Engineer: The target is oxidized purine nucleoside triphosphate hydrolase from Actinomycetes, at a site made mostly of strands and loops. The binder is an 87-residue helical minibinder.

Target sequence: MLLRRGEDLLLGEKLTGFGAGRVVAPGGHVEPGESPLAAAVRETHEETGLAVHDATLCARLEFTFPARPAWDLRLEVFTSTTHTGALTPSSELAPWWCPVRDLPLDRMWDDDRYWLARVLDGERLQGRFVYAPDNETVQHADLQPLDPA

Starting binder: PSRSIRELEELLREADEPLRKFVIALAENKARRYLEGKDPRGANESVILSADRFGRSNEPYAPAIARIIAVLRRMTDEDIIEFVRRQ

Structure prediction before any mutation:
């Protein structure tokens, strides 16, 4: 979930689990019977306490980790400018409102360098990323406009 | 346990459950990174920086976080590790 408040983006430091120590936007796995949109809203509420409204799809991304195939995943990214509630502490994420002009890209997953700013500028994208053997650097990136259907 | 560890534990007993769990999880994350050699700033400074950043974005928790940071500033990296072990 890419939740915006004015010139700020909601980001957080991942405290536990996959990607612990990186900066990420709120999110997680889709549960059985749940839409990707519902999962993004639910995970944001669980991790940050914020109730997100009027979220729309902005990206579909695929990630391949040839050195760690178990990490391969598909991601649907949603954006919103509307929320209610206040940030609540959690044991999973240390969230804050980060200025979009000063994104901590060096602490985020390397693929974010390729798509995040473009999506924040209003582009809708689909992409495929292949990570290098170190599982930290993008070796191959292919980005296209999001399919209209 | 050091006096500062006891002070932190007392502040956390008075905190609501979300804040208590957050501080413990943050300390565990930073202690682990420090022990793995992945944290050049040290465990204590890293906890302080992350807590301060959260408090600046969350006004209702800012007073409680400020009190926790005041205790953290008197603690060492070894104090953070011991605090985590005691939880």

Analyst: All structures and effects on binding here are computed, not measured. Each design mutates the parent, the best binder so far, and is compared with it.

Engineer: In helix 2, binder L19 rests against target P89. What does L19I do?

Analyst: Predicted binding is weaker, and the binder cannot be placed reliably. Branching next to the backbone may suit this helical position less well.

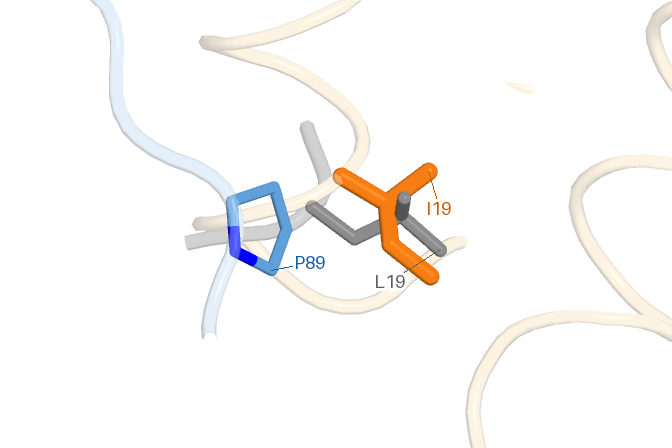
L19I, with the old side chain gray, the new one orange and target P89 blue. These views use one predicted model apiece and draw its polar contacts as dashes; the text follows the consensus of the predictions, so the two can differ.

Engineer: Binder N29, also in helix 2, touches target L15 and hydrogen-bonds to its backbone. What about N29L?

Analyst: Predicted binding is much stronger, and this becomes the parent. Leucine contacts target E13, L15, A20 and G21, while binder A25 now reaches L15. The broader packing probably outweighs the lost hydrogen bond.

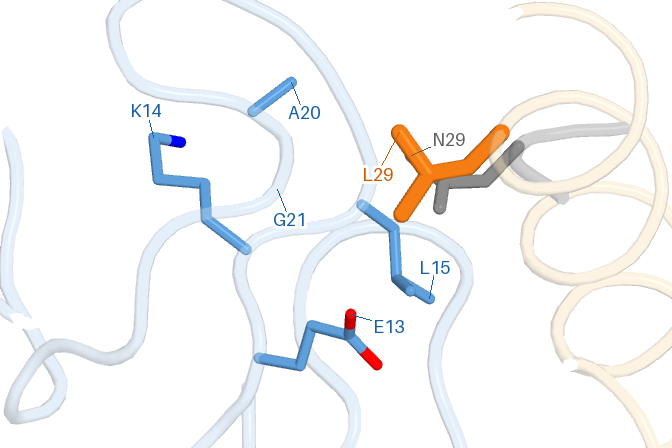
N29L with target E13, K14, L15, A20 and G21.

Engineer: Binder A25 now touches target L15 and S91. And A25L?

Analyst: It scores far below the parent. Leucine keeps only S91; binder P18 and L19 lose target P89, and binder F22 loses L15. The added bulk may push helix 2 away.

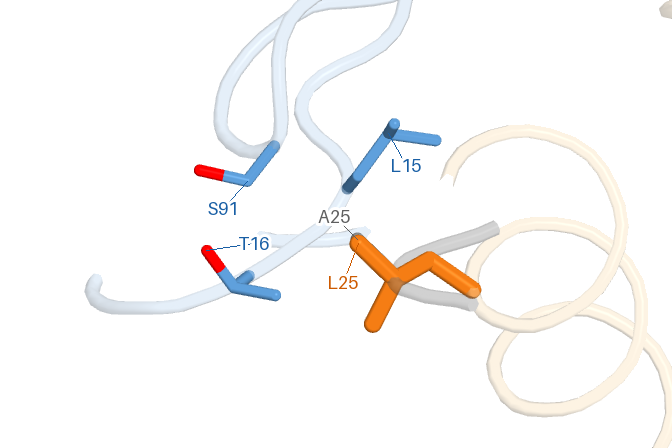
A25L with target L15, T16 and S91.

Engineer: Binder F22, in helix 2, lies against target L15, P89 and A94. How does F22Y fare?

Analyst: It is predicted to be harmless, but is not kept. Tyrosine has the same partners, and binder F54 trades target T88 for A94. The hydroxyl appears tolerated.

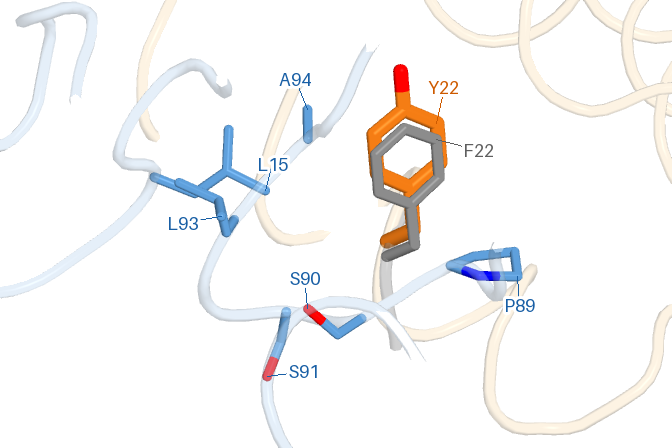
F22Y with target L15, P89 and A94.

Engineer: What about L29F, where leucine meets target E13, L15, A20 and G21?

Analyst: It is a much poorer predicted binder. The ring misses E13 and binder A25 loses L15, although binder F54 gains target L87. Phenylalanine is probably too bulky here.

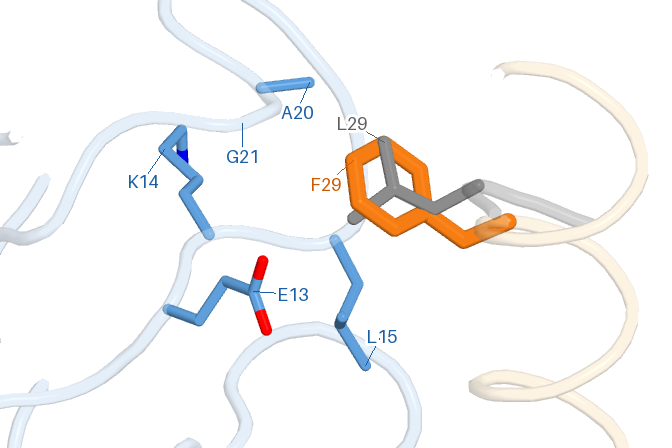
L29F with target E13, L15, A20 and G21.

Engineer: And L29V, starting from those same contacts?

Analyst: Predicted binding is weaker. Valine reaches only target L15 and A20, so it seems too short for the patch that leucine covers.

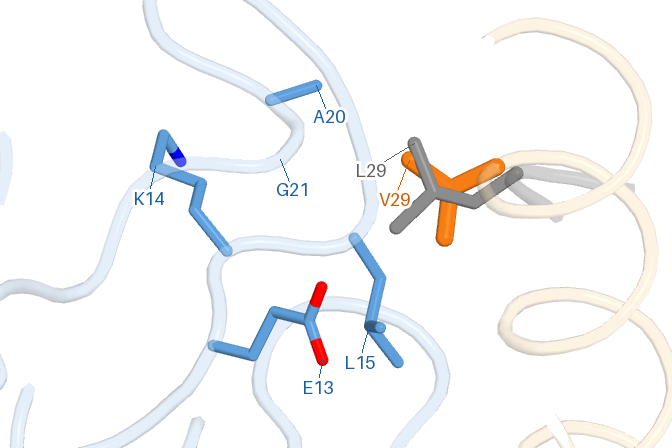
L29V with target E13, L15, A20 and G21.

Engineer: What does F22W do to the ring facing target L15, P89 and A94?

Analyst: The design scores below the parent. Tryptophan keeps P89 and A94 but exchanges L15 for S90. A single ring, as in phenylalanine or tyrosine, may fit better between the target's loops.

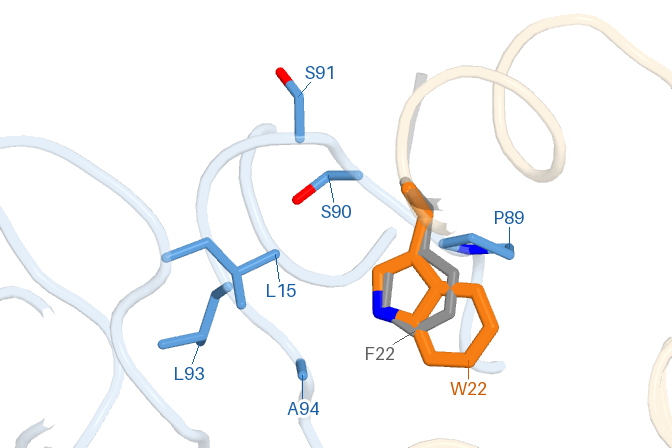
F22W with target L15, P89, S90 and A94.

Engineer: Binder K30, in helix 2, forms a salt bridge with target E13 but sits near positive target R107. What about K30S?

Analyst: It is predicted to destabilize the complex. Serine makes no lasting contact, and losing the salt bridge probably costs more than easing the repulsion saves.

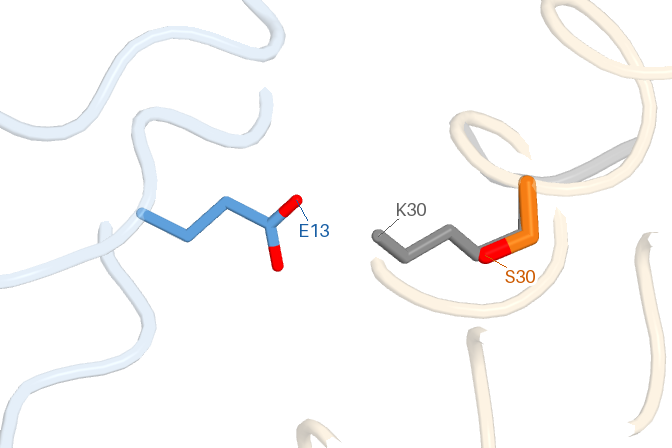
K30S with target E13.

Engineer: Binder P1, in the N-terminal loop, has no consistent partner. And P1M?

Analyst: Predicted binding is essentially unchanged, so proline stays. Methionine also makes no regular contact, which likely explains it.

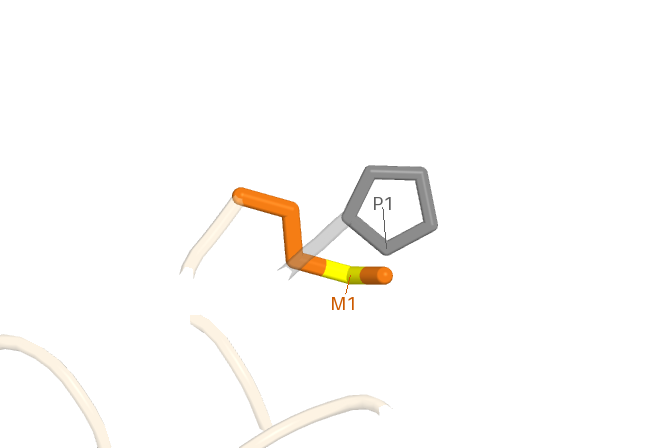
P1M, with no target residue near enough to draw.

Engineer: In helix 2, binder P18 touches target T88 and P89. How does P18F do?

Analyst: It is predicted to be very harmful. Phenylalanine keeps only P89, and binder F54 also loses T88. A large ring may disturb the fit against that loop.

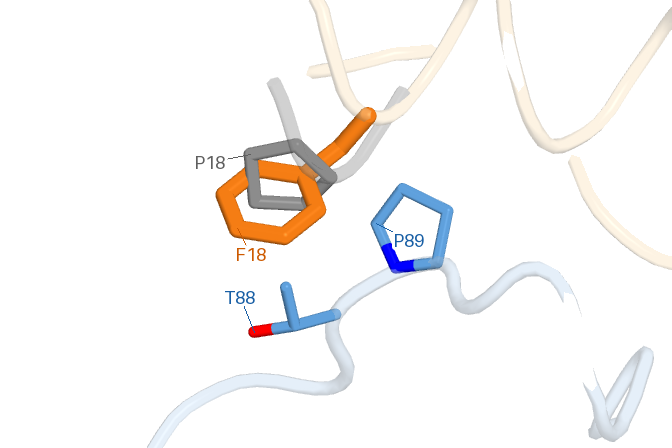
P18F with target T88 and P89.

Engineer: Binder loop residue N58 touches target L87 and hydrogen-bonds to its backbone. What about N58W?

Analyst: Predicted binding is much weaker. Tryptophan spreads over target L87, T88, P89 and P95 but loses the hydrogen bond. Here, wider contact apparently cannot replace the polar link.

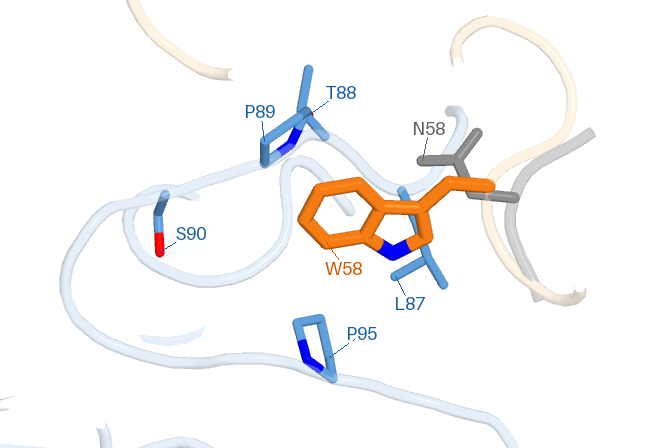
N58W with target L87, T88, P89 and P95.

Engineer: Binder L26, in helix 2, only grazes target E13 and L15. And L26F?

Analyst: It scores far below the parent. No dependable bound arrangement emerges, so crowding by the ring is only a guess.

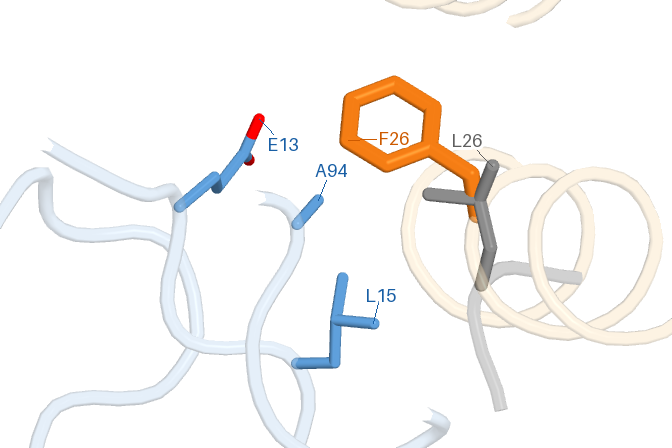
L26F with target E13, L15 and A94.

Engineer: In helix 3, binder S50 hydrogen-bonds to target E13. What does S50T do?

Analyst: It is predicted to be helpful and joins N29L in the parent. Threonine makes the same bond, so the contacts don't explain the gain; its methyl might help orient the hydroxyl.

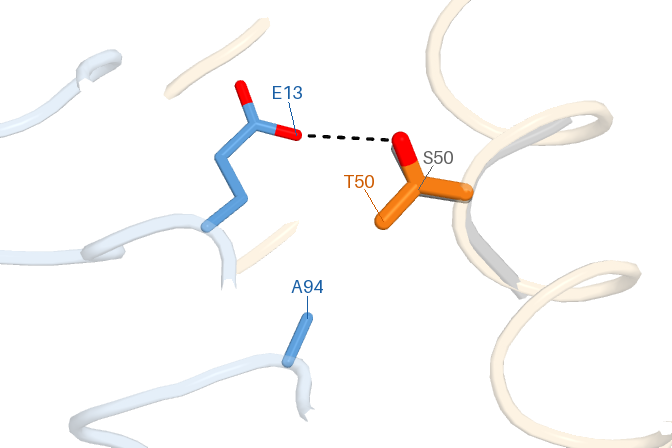
S50T with target E13 and A94.

Engineer: Binder F54, in helix 3, sits against target T88, P89 and P95. What about F54D?

Analyst: This is a far poorer predicted binder, with no reliable placement. Aspartate probably sacrifices the ring's packing against the prolines and brings a charge that is costly to bury.

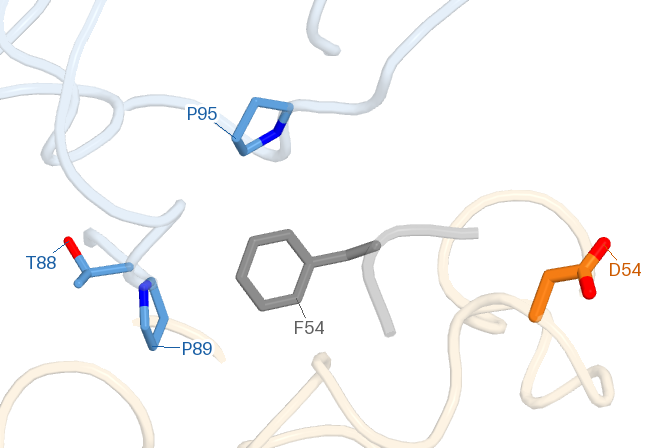
F54D laid onto the parent's pose, with target T88, P89 and P95.

Engineer: Binder N58 still contacts target L87 and bonds to its backbone. And N58S?

Analyst: It is predicted to stabilize the complex greatly, and is carried forward. Serine keeps both interactions, while binder F54 gains target L87 and binder P60 gains target A86. The shorter side chain may let its neighbors settle closer.

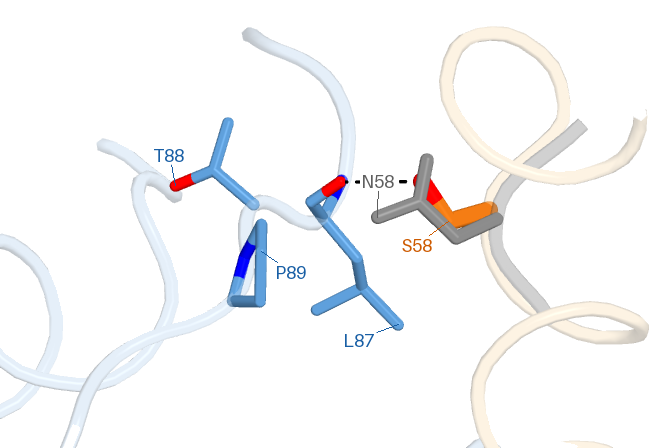
N58S with target L87, T88 and P89.

Engineer: In this parent, binder L26 rests against target L15. How does L26F fare here?

Analyst: Predicted binding is weaker. The ring keeps L15, but binder P18, A25 and T50 lose their links to target P89, L15 and E13, respectively, and binder R33 nears the like-charged target R107. Accommodating the ring seems to shift the interface.

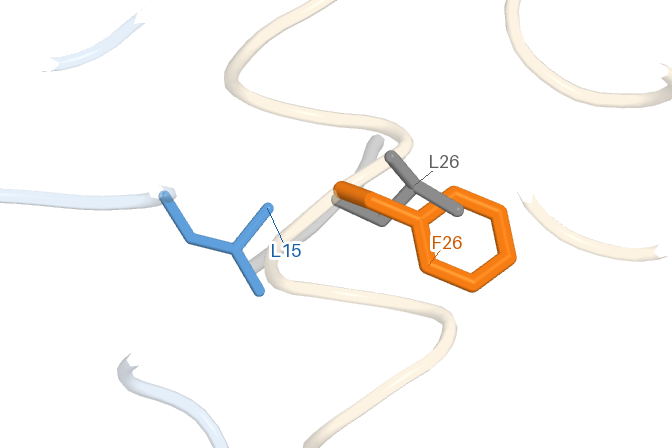
L26F with target L15.

Engineer: What about S58I, replacing the serine that touches and bonds to target L87?

Analyst: It scores far below the parent. Isoleucine only brushes L87, with no hydrogen bond; binder P60 loses target A86, and binder Y61 loses target T88. As with tryptophan, this suggests the position needs a small polar group.

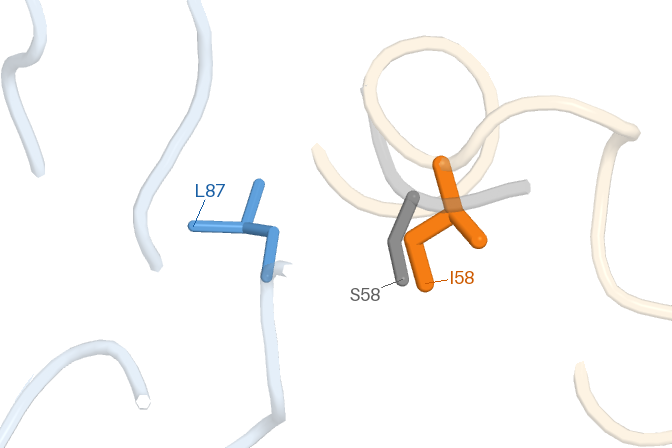
S58I with target L87.

Engineer: Binder K21, in helix 2, just reaches target S91. And K21E?

Analyst: It scores about level with the parent and is not kept. Glutamate's contact with S91 is equally faint, so charge seems to matter little here.

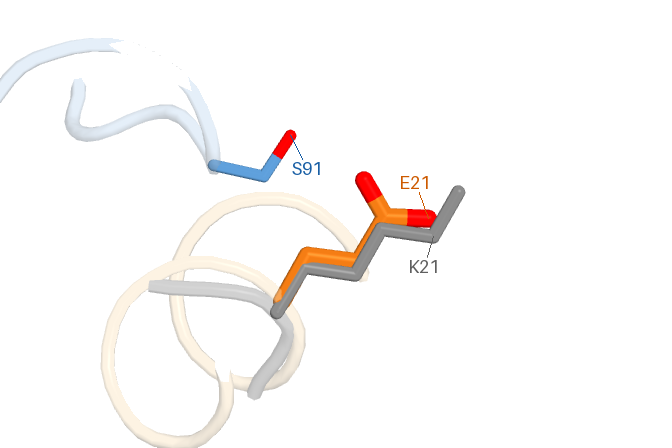
K21E with target S91.

Engineer: Which design is best overall?

Analyst: N29L/S50T/N58S, a far better predicted binder than the start, with a confidently modelled interface.

Final binder: PSRSIRELEELLREADEPLRKFVIALAELKARRYLEGKDPRGANESVILTADRFGRSSEPYAPAIARIIAVLRRMTDEDIIEFVRRQ

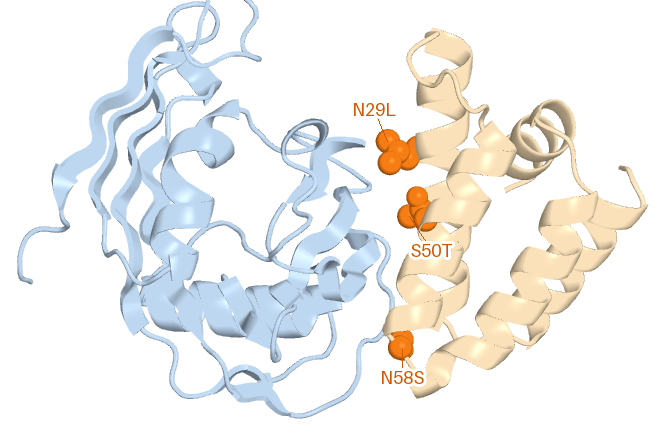
The final complex, with the target pale blue, the binder pale orange and the N29L/S50T/N58S side chains as orange spheres.

Engineer: What does this target want from a binder?

Analyst: The predictions favor closely fitted nonpolar side chains around target L15 and P89. On binder helix 2, that means proline at 18, leucine at 19, 26 and 29, alanine at 25, and phenylalanine or tyrosine at 22. On helix 3, they favor phenylalanine at 54, against target P89 and P95.

They also favor polar partners for target E13: binder K30 and T50, alongside R53, whose salt bridge is not probed by any mutation. At binder position 58, serine is preferred, bonding to the backbone of target L87.

They argue against added bulk at binder positions 18, 25 and 26, isoleucine at 19, tryptophan at 22, and valine or phenylalanine at 29. Also disfavored are losing the salt bridge at 30, aspartate at 54, and large nonpolar side chains at 58.